Interviewer: The target is the FAD-binding domain of barley nitrate reductase, and the binder is an antibody Fv, numbered sequentially along each chain.

Target: REKVRCRLVDKKSMSHNVRLFRFALPSPDQKLGLPVGKHVYVCASTGGKLCMRAYTPTSSVEEVGHVELLIKIYFKDEDPKFPAGGLMSQYLDALPLGAPVDIKGPVGHIEYA

Starting binder: VH: EVQLVESGGGLVQPGGSLRLSCAASGFTISNIYMHWVRQAPGKGLEWVGLIRSSNGYIIYDPKFQDRATISADNSKNTAYLQMNSLRAEDTAVYYCARTGKSPFDYWGQGTLVTVSS VL: DIQMTQSPSSLSASVGDRVTITCRASRDVYFYLNWYQQKPGKAPKVLIYYTDILGEGVPSRFSGSGSGTDYTLTISSLQPEDFATYYCLQSLESPFTFGQGTKVEIK

Here is the predicted structure of the unmutated complex.
Amino acid sequence: REKVRCRLVDKKSMSHNVRLFRFALPSPDQKLGLPVGKHVYVCASTGGKLCMRAYTPTSSVEEVGHVELLIKIYFKDEDPKFPAGGLMSQYLDALPLGAPVDIKGPVGHIEYA
Amino acid sequence: EVQLVESGGGLVQPGGSLRLSCAASGFTISNIYMHWVRQAPGKGLEWVGLIRSSNGYIIYDPKFQDRATISADNSKNTAYLQMNSLRAEDTAVYYCARTGKSPFDYWGQGTLVTVSS
Amino acid sequence: DIQMTQSPSSLSASVGDRVTITCRASRDVYFYLNWYQQKPGKAPKVLIYYTDILGEGVPSRFSGSGSGTDYTLTISSLQPEDFATYYCLQSLESPFTFGQGTKVEIK
Repeated sequence: REKVRCRLVDKKSMSHNVRLFRFALPSPDQKLGLPVGKHVYVCASTGGKLCMRAYTPTSSVEEVGHVELLIKIYFKDEDPKFPAGGLMSQYLDALPLGAPVDIKGPVGHIEYA
Repeated sequence: EVQLVESGGGLVQPGGSLRLSCAASGFTISNIYMHWVRQAPGKGLEWVGLIRSSNGYIIYDPKFQDRATISADNSKNTAYLQMNSLRAEDTAVYYCARTGKSPFDYWGQGTLVTVSS
Repeated sequence: DIQMTQSPSSLSASVGDRVTITCRASRDVYFYLNWYQQKPGKAPKVLIYYTDILGEGVPSRFSGSGSGTDYTLTISSLQPEDFATYYCLQSLESPFTFGQGTKVEIK
């Protein structure tokens, strides 16, 4: 399991509760190397707690220098079954640009272009 | 223009209580981390706690947890710090700050709390 | 709690000098290290956030670097308006903790 230390460089609202997050990889020539249908663990701190959750990237495995995640934000009080919502998705929604983010794959390998 | 304005400071006797307000303008506080930070005269900065009211997320420095309450009123775009059981060492300028574009990117000018008999 | 130790506690330098302030964390803060400038009677102002990102409107003579437990604020050419106290802050985990401050005086 290898961690790739990234930075959040862009966050785009696709809808009221969906965001496209763009993370810069450490090198502009680097790629994540994640096979189709696999997910990564995203580790970040926004409110004084380090959180980790699994997400499936939406960027191509051939994308160089960046990785993108399309993430649904599960707000508080939207689903009566989960009144607190999704804490990590809400933390990511509040994450400032430039914030350090560790990304690690389920198989733990990274490919360089 | 982002502005934060603290109020509610003043002279308080030991054992007393104060409620500080942080009125925000130029942004909506609900999805922003709002922090309280204090500075005793001639001393450094000390974090008290934070709130993000959109998800009910509140964290305190443990040394204040038993006597501090942080809250927010989104309809007034205002965060609050309630301090009880005040002591002389609580004499400080109390700042509010936000984490928006970057950590603690805007600060208010502070409100002085003096605790003396 | 993560303890933050700044060095030096104070320094005197001339206009045009390169000034370096260090901040050591008691544990790895994973680039969650920020720098603030405070002038007497004023609130702190962000200079550098997340190790090396320059705050909006901050002059390019300020820069940050570091990793792990050791972080540095550099002023490449000290100006008269740079006399102030500088604080580092770790924003990785609560309680958020500041260094004790470094007072920079202009000769």

Where is the site?

Designer: It spans the target's Gly47–Gly48 loop, neighbouring strands carrying Arg5, Arg7, Ser45 and Pro100, and a helix around Gln90. All structures and binding outcomes here are computed predictions, not measurements.

Interviewer: The starting binder is our reference. How is binding affected by light Y32M/Y50W?

Designer: Very negatively, in the prediction, with no reliable pose. Light Tyr32 in CDR-L1 hydrogen-bonds to the backbone of target Ser45 and Pro100, which methionine's side chain cannot replicate. Light Tyr50 in CDR-L2 lies against target Ala99 and Pro100, where tryptophan may be too bulky. Either could be responsible.

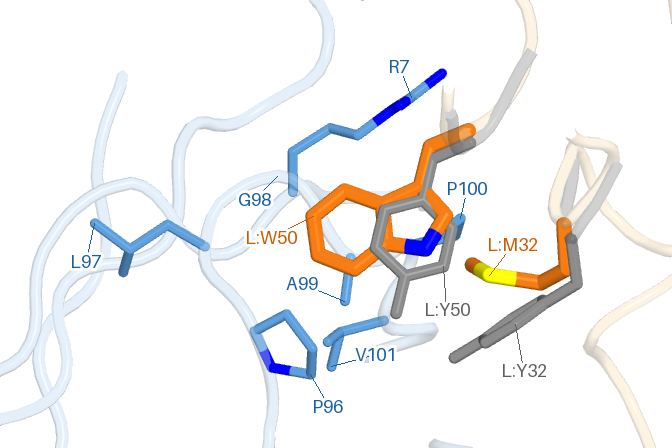
Light Y32M/Y50W overlaid on the earlier pose near target Arg7 and Pro100, with old side chains gray, new ones orange and target residues blue. Only one of the repeated predictions is pictured each time, with dashes for its possible hydrogen bonds; the text follows the consensus of the predictions, so the two can differ.

Interviewer: Does heavy Y57T with light S91D weaken the interaction?

Designer: Yes, greatly, according to the model, which cannot place the variant confidently. Heavy Tyr57 in CDR-H2 covers target Gly47 and hydrogen-bonds to its backbone; threonine probably falls short. Light Asp91 also brings charge to a CDR-L3 position grazing target Ser45.

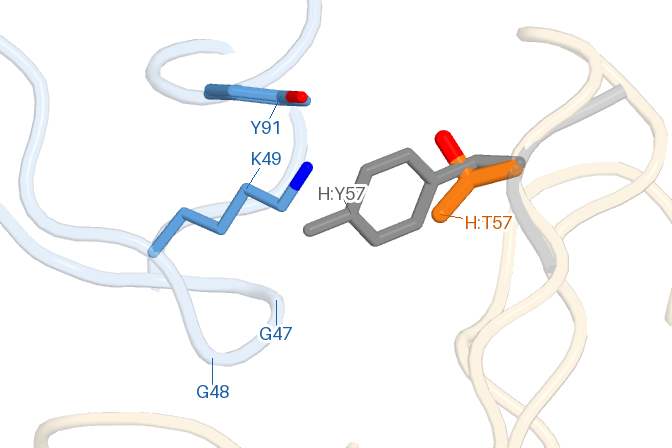
Heavy Y57T overlaid on the earlier pose near target Gly47 and Lys49.

Interviewer: Does heavy K101V with light I53S weaken or strengthen the association?

Designer: Neither, as predicted, so the reference stays. In CDR-H3, heavy Val101 rests on target Pro96, which lysine only brushed. In CDR-L2, light Ser53 trades isoleucine's packing on target Gly98 for a hydrogen bond to target Arg7. Gains and losses may cancel.

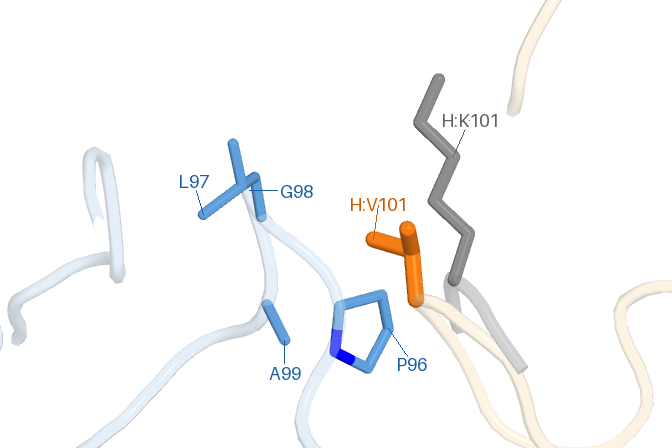
Heavy K101V near target Pro96, with the old binder overlaid on the new pose.

Interviewer: After light Y50F/D52G, how well does it bind?

Designer: Probably far less well; the pose becomes uncertain. Phenylalanine keeps the ring at light position 50, but glycine removes the CDR-L2 salt bridge between light Asp52 and target Arg7. That loss is a plausible cause, though untested alone.

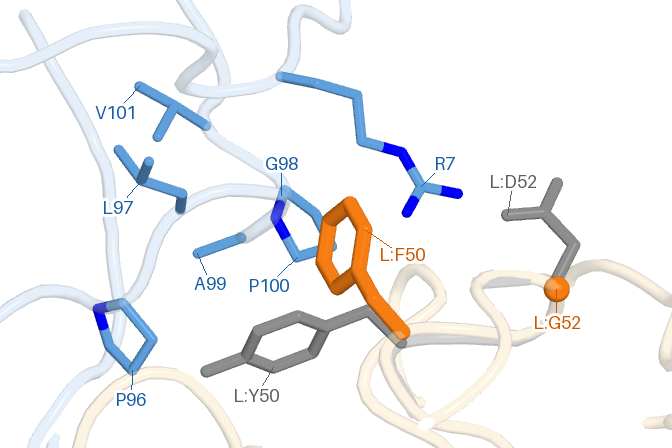
Light Y50F/D52G overlaid on the earlier pose near target Arg7 and Pro100.

Interviewer: Would swapping the reference for heavy Y33M/N55R improve our hit?

Designer: No, it's a large predicted setback, without a trustworthy pose. Heavy Tyr33 in CDR-H1 lies against target Thr46 and Gly47, and flexible methionine may replace that flat ring poorly. Arginine adds bulk and charge in CDR-H2, where heavy Asn55 skims target Tyr91.

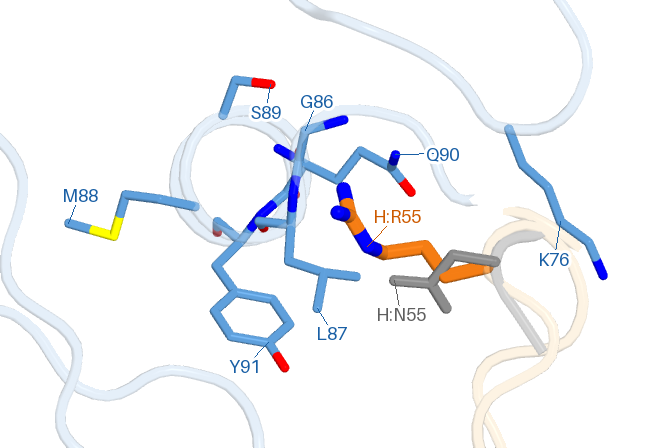
Heavy N55R overlaid on the earlier pose near target Gln90 and Tyr91.

Interviewer: If heavy R52A and light S91K were the only differences, would binding remain the same?

Designer: No, it's expected to fall sharply, and no dependable pose emerges. Heavy Arg52 in CDR-H2 and light Ser91 only graze target Tyr91 and Ser45, respectively, so lost contacts explain little. Light position 91 may not accommodate a charge.

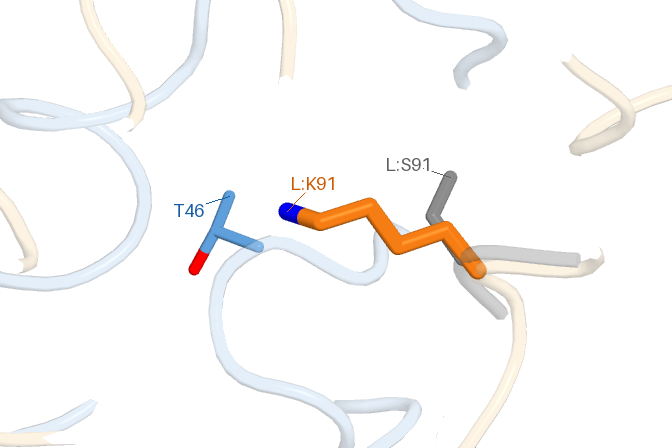
Light S91K overlaid on the earlier pose near target Thr46.

Interviewer: How does light Y30D affect binding?

Designer: Positively, the model says, and it becomes the reference. In CDR-L1, light Tyr30 simply leaned on target Arg5; aspartate makes a salt bridge and a backbone hydrogen bond with it. That charge pairing apparently outweighs having the like-charged target Asp102 nearby.

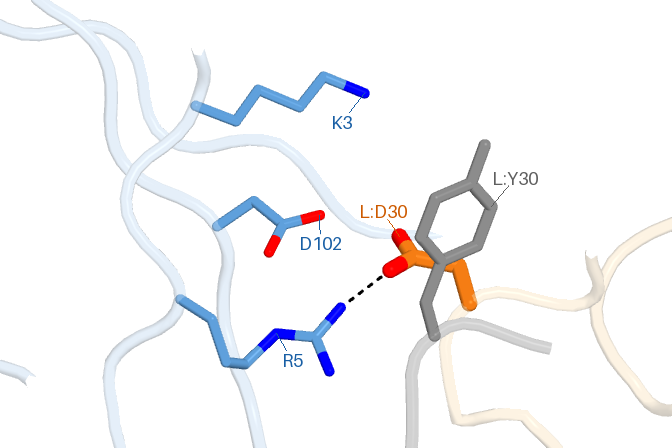
Light Y30D beside target Lys3, Arg5 and Asp102.

Interviewer: Does heavy Y57R with light Y32N weaken the interaction?

Designer: Yes, severely in the prediction, leaving the pose unresolved. Both tyrosines combined packing with a backbone hydrogen bond, the heavy one at target Gly47 and the light one at target Ser45. The replacements can hydrogen-bond, but probably lack the right shape.

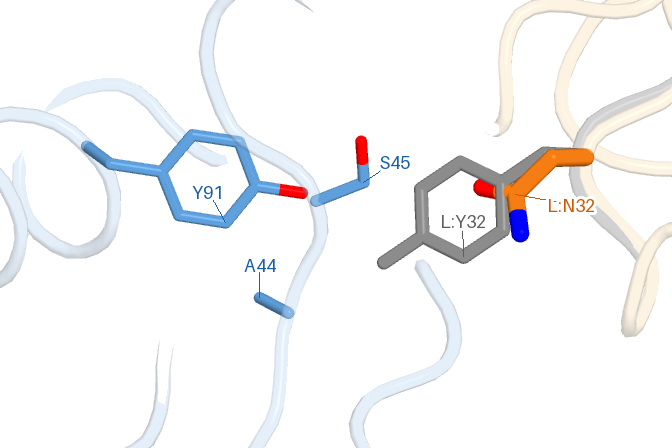
Light Y32N overlaid on the earlier pose near target Ala44 and Ser45.

Interviewer: Does heavy N31W/Y57R weaken or strengthen the association?

Designer: It's predicted to weaken it greatly. In CDR-H1, heavy Trp31 still touches target Lys76 but loses asparagine's hydrogen bond to target Gln90. Heavy Arg57 gives up target Gly47 and lies against target Lys49, another positive residue. Both changes could contribute.

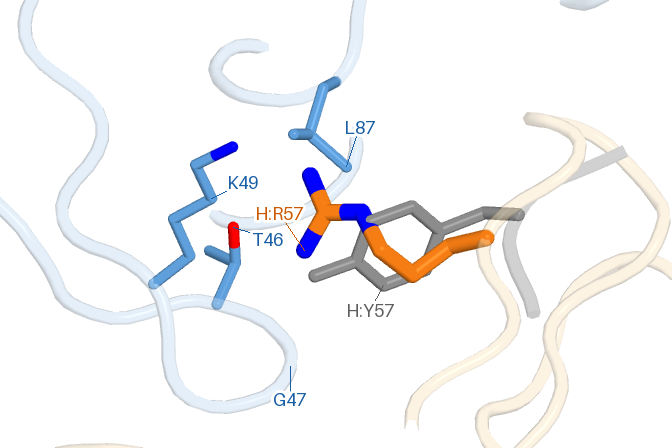
Heavy Y57R near target Gly47 and Lys49.

Interviewer: How well does it bind after heavy L50K with light E93T?

Designer: Probably much worse, with no convincing pose. Heavy Leu50 in CDR-H2 sits against target Gly47, where lysine might bury an unpaired charge. Light Glu93 in CDR-L3 hardly reaches target Gly48, though its replacement could matter too.

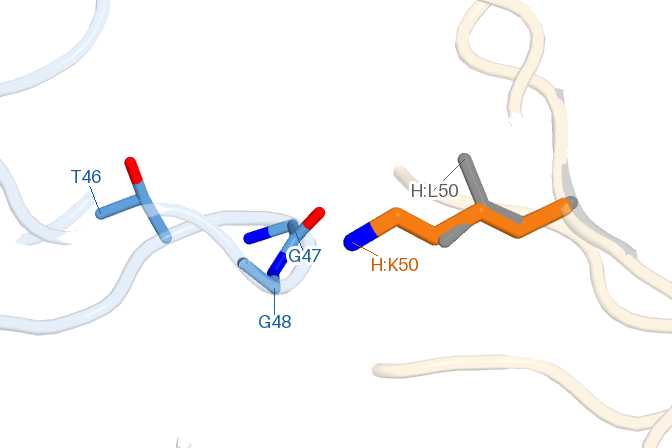
Heavy L50K overlaid on the earlier pose near target Thr46, Gly47 and Gly48.

Interviewer: Would light Y32Q/L92W improve our hit?

Designer: No, the model sees a major setback and settles on no pose. Glutamine removes the light Tyr32 ring from target Ser45. Light Leu92 in CDR-L3 bonds to that same serine through its backbone, which a bulky tryptophan might displace.

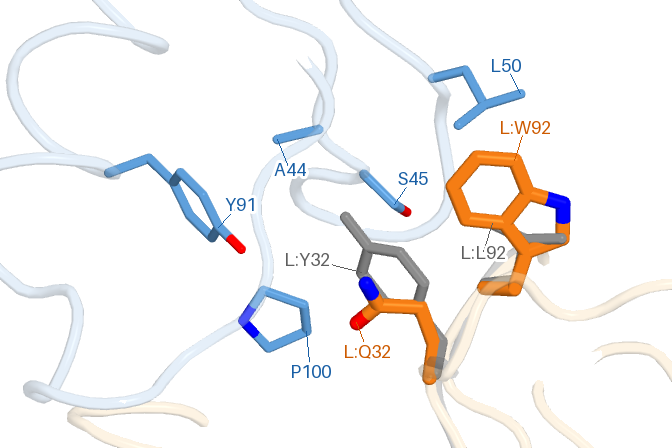
Light Y32Q/L92W overlaid on the earlier pose near target Ser45 and Pro100.

Interviewer: With only light Y49M/I53L changed, would binding remain the same?

Designer: No, it's predicted to increase, and both substitutions carry forward. Framework residue light Tyr49 touched target Pro96, whereas methionine makes no lasting contact. Light Leu53 covers target Gly98 and Ala99 as isoleucine did. Elsewhere, light Tyr50 reaches target Leu95 and heavy Tyr33 hydrogen-bonds to target Thr46, so the benefit may be indirect.

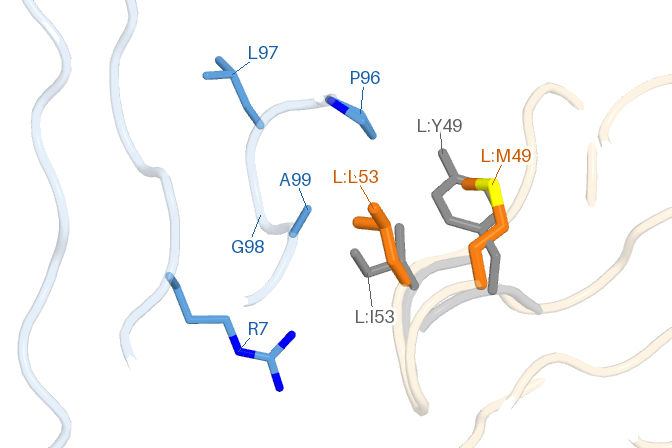
Light Y49M/I53L near target Pro96, Gly98 and Ala99.

Interviewer: How is binding affected by heavy I32V with light F96Y?

Designer: Positively, by prediction, making this the reference. Light Phe96 in CDR-L3 touched target Gly48; tyrosine also covers target Gly47 and hydrogen-bonds to the target Gly48 backbone, which glycine leaves accessible. Heavy position 32 in CDR-H1 makes no stable contact either way, but this step cannot separate their effects. Meanwhile, heavy Arg52 replaces heavy Asn31 in bonding to target Gln90.

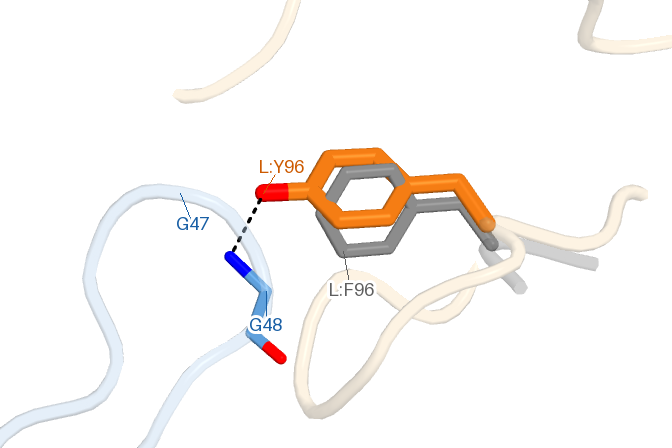
Light F96Y beside target Gly47 and Gly48.

Interviewer: Does heavy S30G with light F31K weaken the interaction?

Designer: Yes, substantially in the model, and the pose is unreliable. Light Phe31 in CDR-L1 spreads across target Arg5, Pro100, Val101 and Asp102; lysine removes that ring and may repel the arginine. In CDR-H1, glycine removes the heavy Ser30 side chain from beside target Lys76.

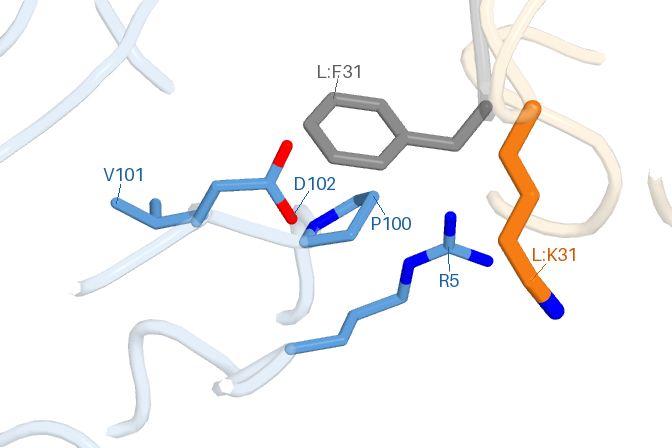
Light F31K overlaid on the earlier pose near target Arg5, Pro100, Val101 and Asp102.

Interviewer: Does light Y50F/S94L weaken or strengthen the association?

Designer: It weakens the predicted association, so the reference stands. Light Phe50 keeps target Leu95 and Pro100 and adds Ala99. In CDR-L3, light Leu94 touches target Gly48 but loses serine's backbone-to-backbone hydrogen bond. Heavy Tyr33, Leu50 and Tyr57 also lose contacts with target Thr46 or Gly47, suggesting a disturbed fit around the loop.

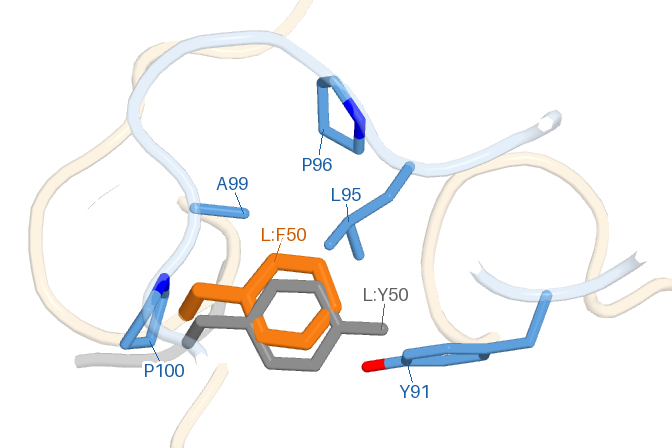
Light Y50F near target Leu95, Ala99 and Pro100.

Interviewer: Which design is best overall?

Designer: The one combining heavy I32V with light Y30D/Y49M/I53L/F96Y. It has a confidently modelled interface and is predicted to bind far better than the start.

Final binder: VH: EVQLVESGGGLVQPGGSLRLSCAASGFTISNVYMHWVRQAPGKGLEWVGLIRSSNGYIIYDPKFQDRATISADNSKNTAYLQMNSLRAEDTAVYYCARTGKSPFDYWGQGTLVTVSS VL: DIQMTQSPSSLSASVGDRVTITCRASRDVDFYLNWYQQKPGKAPKVLIMYTDLLGEGVPSRFSGSGSGTDYTLTISSLQPEDFATYYCLQSLESPYTFGQGTKVEIK

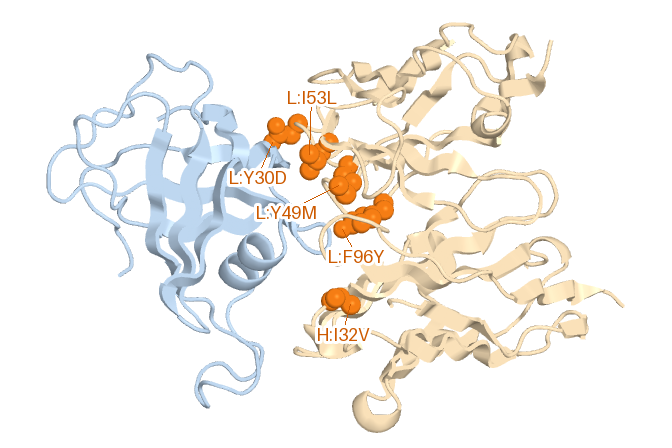
The final complex, with the target pale blue, the binder pale orange and side chains differing from the start as orange spheres.

Interviewer: What does this target want from a binder?

Designer: The predictions favor aspartates at light 30 and 52, facing target Arg5 and Arg7. Around target Ser45 through Gly48, they favor tyrosines that both pack and hydrogen-bond, at heavy 33 and 57 and light 32 and 96, supported by heavy Leu50 and backbone bonds from light Leu92 and Ser94. Light Phe31, Tyr50 and Leu53 supply nonpolar cover from target Leu95 to Val101, while heavy Arg52 bonds to target Gln90.

They argue against removing those rings, putting charge at light 31, light 91 or heavy 50, and enlarging light 92 or 94. Those warnings come from paired substitutions, so each is tentative; only light Y30D is tested alone.